# Designing a nanobody against NADPH-dependent 7-cyano-7-deazaguanine reductase

The target is NADPH-dependent 7-cyano-7-deazaguanine reductase from Actinomycetes.

Target sequence: MDAGGLETFPAPAGIGVVRFRTAELTAFCPVTAQPDLYAMDFGYLPDDRCLESKSFKLYLHSFRDRGIFCETLAVTLLQDLVAVLRPRAATVRLEQQVRGGLVLHAQADHEGGVR

Starting nanobody, numbered sequentially along the chain: QVQLQESGGGLVAAGGSLRLSCAASGNTYGIQIMGWYRQAPGKERELVASITSGGGTNYADSVKGRFTISRDNAKNTVYLAMASLKPEDTAVYYCAASNLFFPALGKLPEGIVDYWGQGTQVTVSS

All structures, and all judgments of stronger, weaker or unchanged binding, are computed rather than measured.

## 1. L100F and I112L

In the nanobody's CDR3 loop, Leu100 rests against target Arg19, Asp41 and Thr91. Ile112 touches target Val17 and Arg19 and makes a backbone hydrogen bond to Arg19. Compared with the starting design, our incumbent, does L100F with I112L improve predicted binding?

No, it declines. The mutant has no reliable pose, so neither mutation can be singled out.

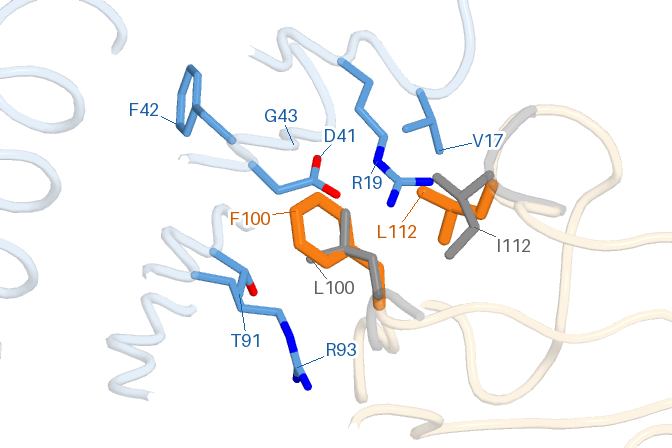
L100F and I112L near target Val17, Arg19, Asp41 and Thr91, with old side chains gray, new ones orange and target residues blue. Dashes in these pictures mark polar contacts in a single prediction; the text goes by what most predictions agree on, which may be fewer bonds.

## 2. L100Y and F102Y

Near Leu100, the nanobody's Phe102 lies on target Val17, Gly43, Tyr44 and Thr91. Would L100Y with F102Y tighten or loosen the modelled grip?

Loosen it greatly, leaving no dependable pose. The added hydroxyls may be costly to bury, but that is a guess.

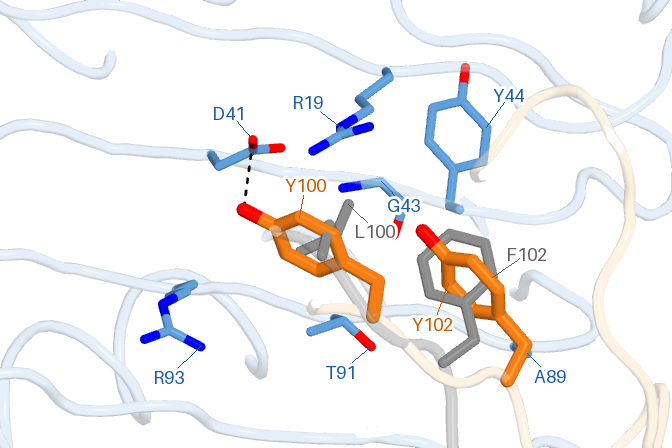
L100Y and F102Y near target Arg19, Gly43, Tyr44 and Thr91.

## 3. I112Y

Ile112 sits against target Val17 and Arg19. Is I112Y expected to strengthen, weaken or preserve binding?

Weaken it, by this estimate. The mutant cannot be placed with confidence. A large ring may fit poorly where the backbone must approach Arg19.

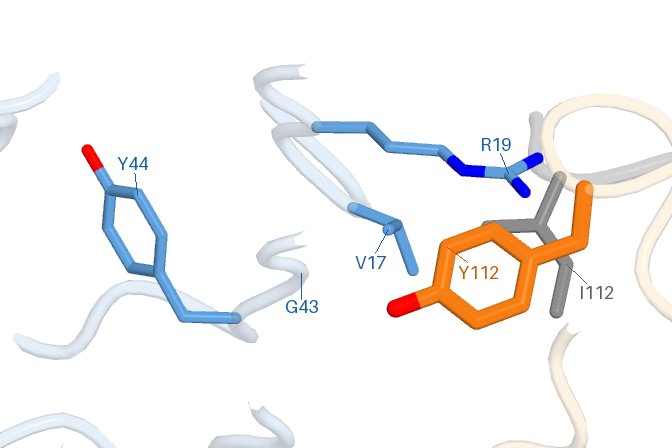
I112Y near target Val17 and Arg19.

## 4. P109R

The nanobody's Pro109, in CDR3, only grazes target Val17. Does P109R improve predicted binding over the incumbent?

No, it is on a par, and the incumbent stays. Arginine also just grazes Val17, suggesting a peripheral position. Elsewhere, nanobody Leu100, Pro103 and Ala104 lose their respective contacts with target Asp41, Asp109 and Glu111, and nanobody Asp114 nears the like-charged Asp41, all at little apparent cost.

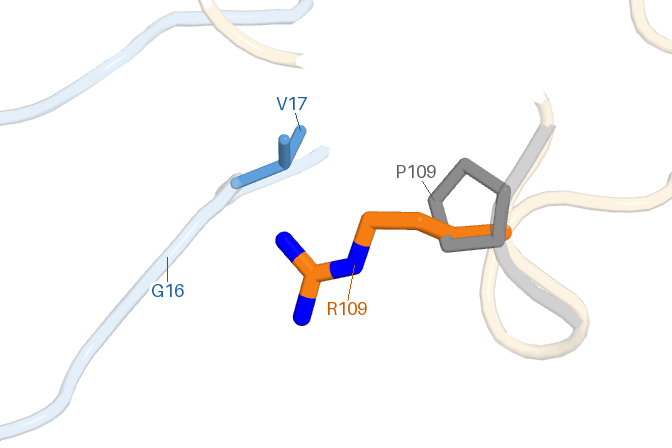
P109R near target Gly16 and Val17, with the old binder laid onto the new pose.

## 5. D114E

Asp114, in CDR3, forms salt bridges with target Arg19 and Arg21. Would D114E tighten or loosen the predicted hold?

Loosen it sharply, and no credible pose remains. Glutamate keeps the charge but is one carbon longer, so these bridges probably depend on exact reach.

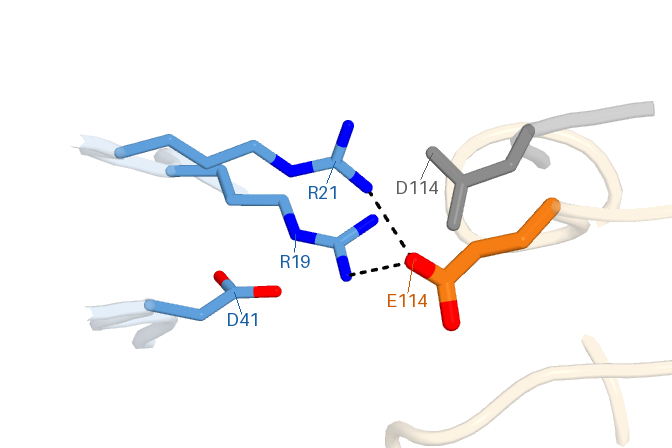
D114E near target Arg19, Arg21 and Asp41.

## 6. L100I

Leu100 contacts target Arg19, Asp41 and Thr91. What is the best estimate for L100I: stronger, weaker or preserved binding?

Preserved, by this estimate, so leucine stays. Isoleucine keeps Arg19 and Thr91 but gives up Asp41. Nanobody Phe102 and Leu105 gain target Leu45 and Val17, while Pro103, Ala104 and Ile112 lose packing. A hydrophobe of equal size seems merely to trade contacts.

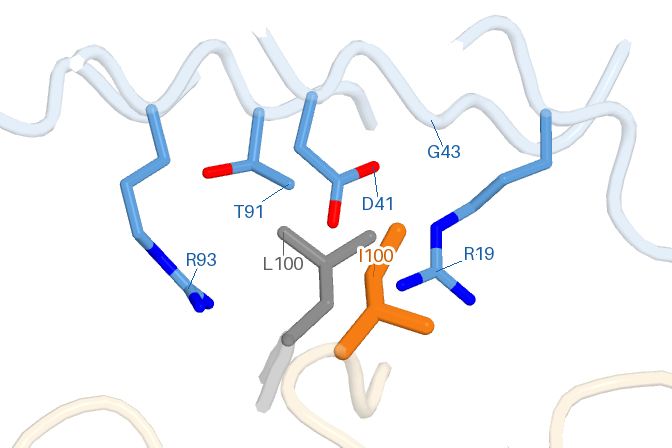
L100I near target Arg19, Asp41 and Thr91.

## 7. P109D and I112L

Nanobody Pro109 brushes target Val17, while Ile112 holds Val17 and Arg19. Does P109D with I112L improve computed binding?

Yes, and this mutant becomes the incumbent. The new aspartate still only brushes Val17, and Leu112 keeps isoleucine's contacts, including the backbone bond. Nanobody Leu100 gains target Arg93, while Phe102 leaves Val17. These small shifts do not clearly explain the gain, and neither mutation can claim it alone.

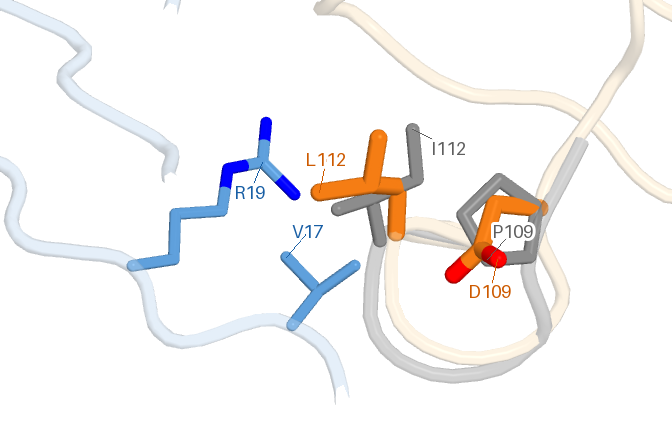
P109D and I112L near target Val17 and Arg19.

## 8. S98N and F102L

In CDR3, Ser98 hardly reaches target Arg19. Phe102 now covers target Gly43, Tyr44, Leu45, Ala89, Ala90 and Thr91. Would S98N with F102L tighten or loosen the modelled grip?

Loosen it. Asn98 makes no lasting contact, Leu102 misses Leu45 and Ala90, and Leu100 loses target Arg93, although nanobody Gln32 gains a hydrogen bond to target Gln107. Either mutation could be responsible.

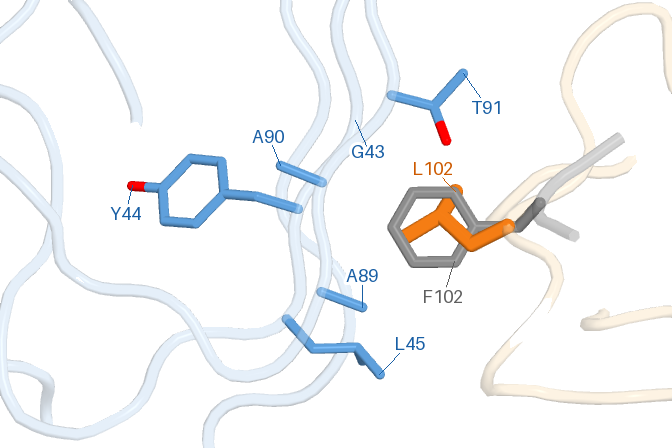
F102L near target Gly43, Tyr44, Leu45, Ala89, Ala90 and Thr91.

## 9. F102H and L112I

Phe102 covers the target patch around Gly43 and Ala89, and Leu112 lies on Val17 and Arg19. Should F102H with L112I strengthen, weaken or preserve binding?

Weaken it severely, by this estimate, with no trustworthy pose. Isoleucine at 112 docked well in the starting design, which casts suspicion on histidine without isolating it.

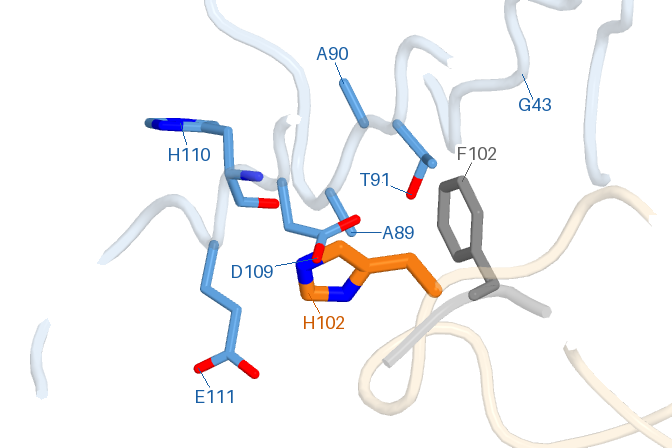
F102H near target Gly43, Ala89, Thr91 and Asp109.

## 10. F102S

Phe102 spreads across target Gly43 to Leu45 and Ala89 to Thr91. Does F102S improve predicted binding over the incumbent?

Yes, and serine is carried forward. It gives up the broad packing, hydrogen-bonds to target Thr91 and touches target Asp109, which nanobody Pro103 releases. The ring is evidently dispensable. Perhaps it crowded the site, or the new bond more than compensates.

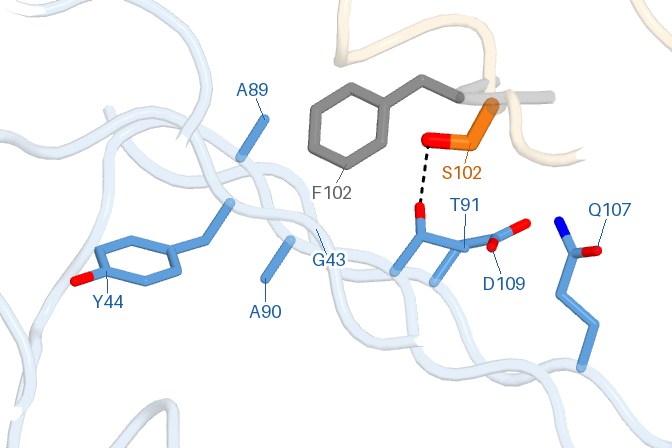
F102S near target Gly43, Tyr44, Thr91 and Asp109.

## 11. Q32Y and N99E

Gln32, in CDR1, hydrogen-bonds to target Gln107, while Asn99, in CDR3, skims target Arg93. Would Q32Y with N99E tighten or loosen the predicted hold?

Loosen it greatly. Tyr32 stacks against Arg93 and hydrogen-bonds to it, and Glu99 makes a backbone bond to it but no salt bridge. Losing the link from position 32 to Gln107 may matter, but the contacts do not explain so large a drop.

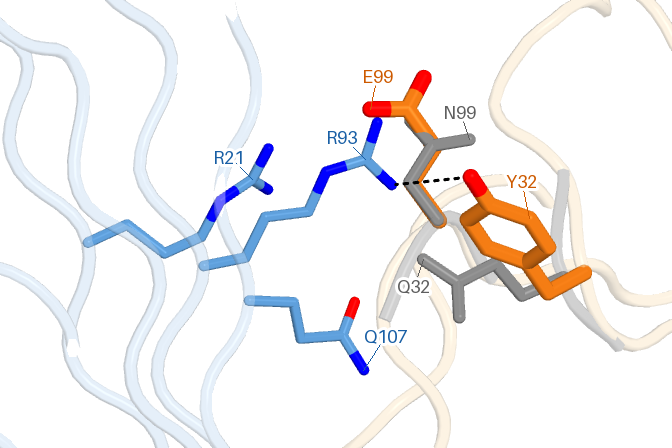
Q32Y and N99E near target Arg21, Arg93 and Gln107.

## 12. L100F and S102M

Leu100 touches target Arg19, Asp41 and Thr91. Ser102 bonds to Thr91 and contacts target Asp109. Is L100F with S102M expected to strengthen, weaken or preserve binding?

Strengthen it, by this estimate, giving a new incumbent. Phe100 keeps leucine's partners and adds Phe42, Gly43 and Arg93. Met102 covers Gly43, Tyr44 and Ala89 to Thr91. Nanobody Pro103, Leu105 and Leu112 gain packing on target Asp109, Leu45 and Arg19, respectively.

L100F fared poorly in mutant 1, beside Phe102. Flexible methionine may leave room for a ring at 100, though the credit belongs to the pair.

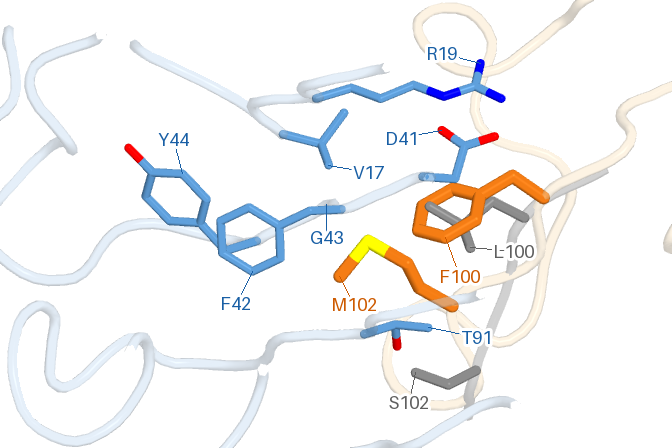
L100F and S102M near target Arg19, Asp41, Phe42, Gly43, Tyr44 and Thr91.

## 13. L112P

Leu112 lies on target Val17 and Arg19, with a backbone bond to Arg19. Does L112P improve computed binding?

No, it declines steeply. Proline still touches Arg19 but loses Val17 and the bond, and nanobody Leu105 leaves target Leu45. Proline has no backbone NH and constrains the chain, which probably disrupts this pairing.

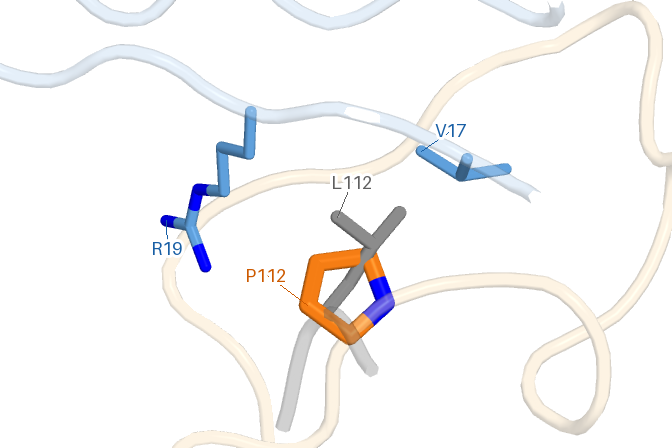
L112P near target Val17 and Arg19.

## 14. P103H and L112D

Pro103, in CDR3, rests on target Asp109, and Leu112 on target Val17 and Arg19. Would P103H with L112D tighten or loosen the modelled grip?

Loosen it considerably. Asp112 keeps the backbone bond and adds a salt bridge to Arg19 but loses Val17. His103 only grazes target Thr91 and Asp109, and Phe100 loses target Phe42. The bridge apparently cannot repay the combined loss of packing.

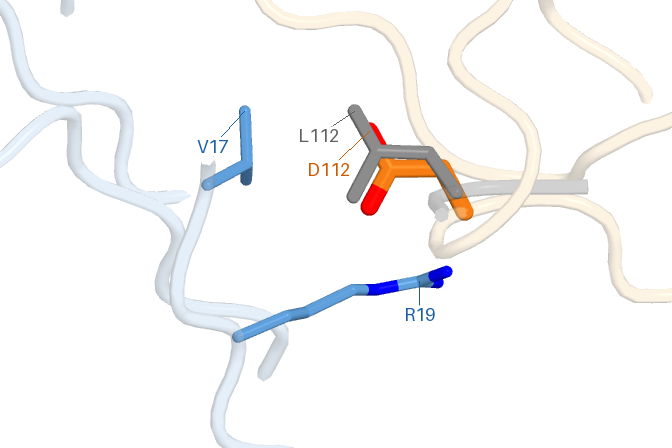
L112D near target Val17 and Arg19.

## 15. P103D

Pro103 sits against target Asp109. What is the best estimate for P103D: stronger, weaker or preserved binding?

Much weaker, by this estimate. Asp103 finds no stable contact, and nanobody Ala104 loses target Glu111. The target's Asp109 and Glu111 probably repel the new charge, and the loop may also miss proline's rigidity.

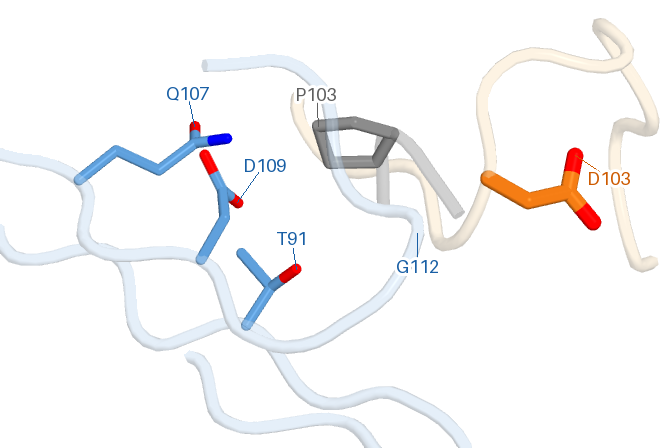
P103D near target Thr91, Gln107 and Asp109.

## 16. F100Y

Phe100 spans target Arg19, Asp41 to Gly43, Thr91 and Arg93. Does F100Y improve predicted binding over the incumbent?

No, it declines. Tyrosine hydrogen-bonds to the backbone of Gly43 and Thr91 but loses Phe42. The bonds may not repay the cost of stripping water from the hydroxyl.

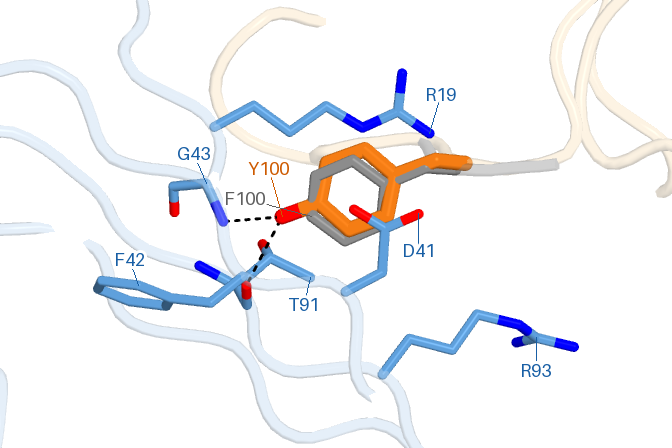
F100Y near target Phe42, Gly43, Thr91 and Arg93.

## 17. P103V and A104I

Nanobody Pro103 and Ala104 touch target Asp109 and Glu111, respectively. Would P103V with A104I tighten or loosen the predicted hold?

Loosen it. Ile104 keeps Glu111 and adds target Ala89, but Val103 scarcely reaches Asp109, and Met102 loses target Thr91. The branched side chains may reshape this stretch of loop.

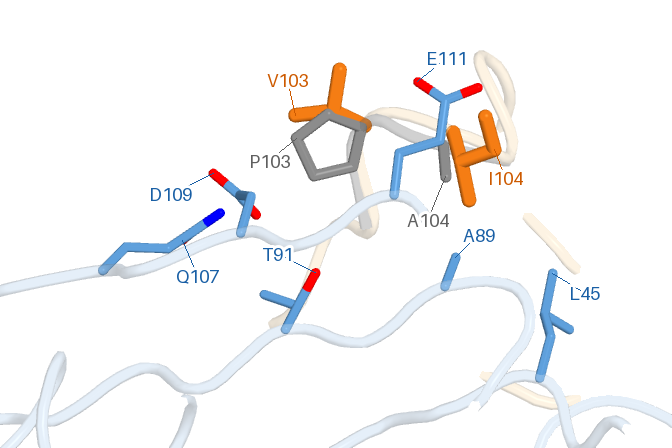
P103V and A104I near target Ala89, Thr91, Asp109 and Glu111.

## 18. M102F and D114E

Met102 covers target Gly43, Tyr44 and Ala89 to Thr91, and Asp114 bridges target Arg19 and Arg21. Should M102F with D114E strengthen, weaken or preserve binding?

Weaken it greatly, by this estimate, leaving no convincing pose. D114E alone did likewise in mutant 5, so it could account for the result, though adjacent rings at 100 and 102 may also crowd each other.

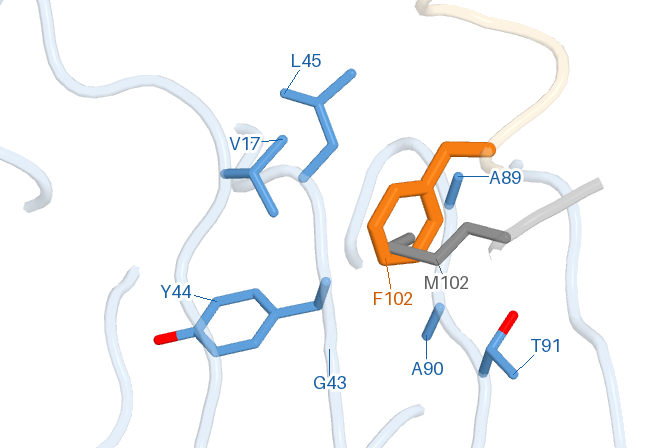
M102F near target Gly43, Tyr44, Ala89 and Thr91.

## What this target wants

The best design is mutant 12, which carries L100F, F102M, P109D and I112L relative to the start. It has a confidently modelled interface and far better predicted binding.

Final sequence: QVQLQESGGGLVAAGGSLRLSCAASGNTYGIQIMGWYRQAPGKERELVASITSGGGTNYADSVKGRFTISRDNAKNTVYLAMASLKPEDTAVYYCAASNFFMPALGKLDEGLVDYWGQGTQVTVSS

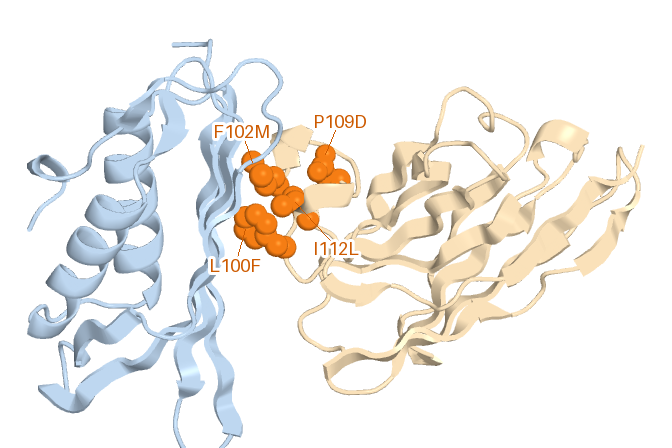
The final complex, with the target pale blue, the binder pale orange and side chains that differ from the start as orange spheres.

The predictions favor a largely hydrophobic CDR3 laid across the target's strands, with Phe100 over target Arg19, Asp41 to Gly43, Thr91 and Arg93. Beside it they favor Met102. Serine there also beats phenylalanine, so bulk is not essential.

They favor an aliphatic residue at 112, such as leucine, that touches target Val17 and keeps the backbone bond to Arg19. Position 114 calls for aspartate's short reach to target Arg19 and Arg21. Pro103 and Ala104 suit the target's acidic Asp109 and Glu111. Nanobody Gln32, Leu105 and the backbone of Phe101 add contacts to target Arg93, Leu45 and Gln107, respectively, while nanobody position 109 appears tolerant.

The predictions disfavor tyrosine at 100, tyrosine or proline at 112, aspartate at 103 and glutamate at 114. They also caution against trading close packing for extra hydrogen bonds or salt bridges without checking the fit of the whole loop.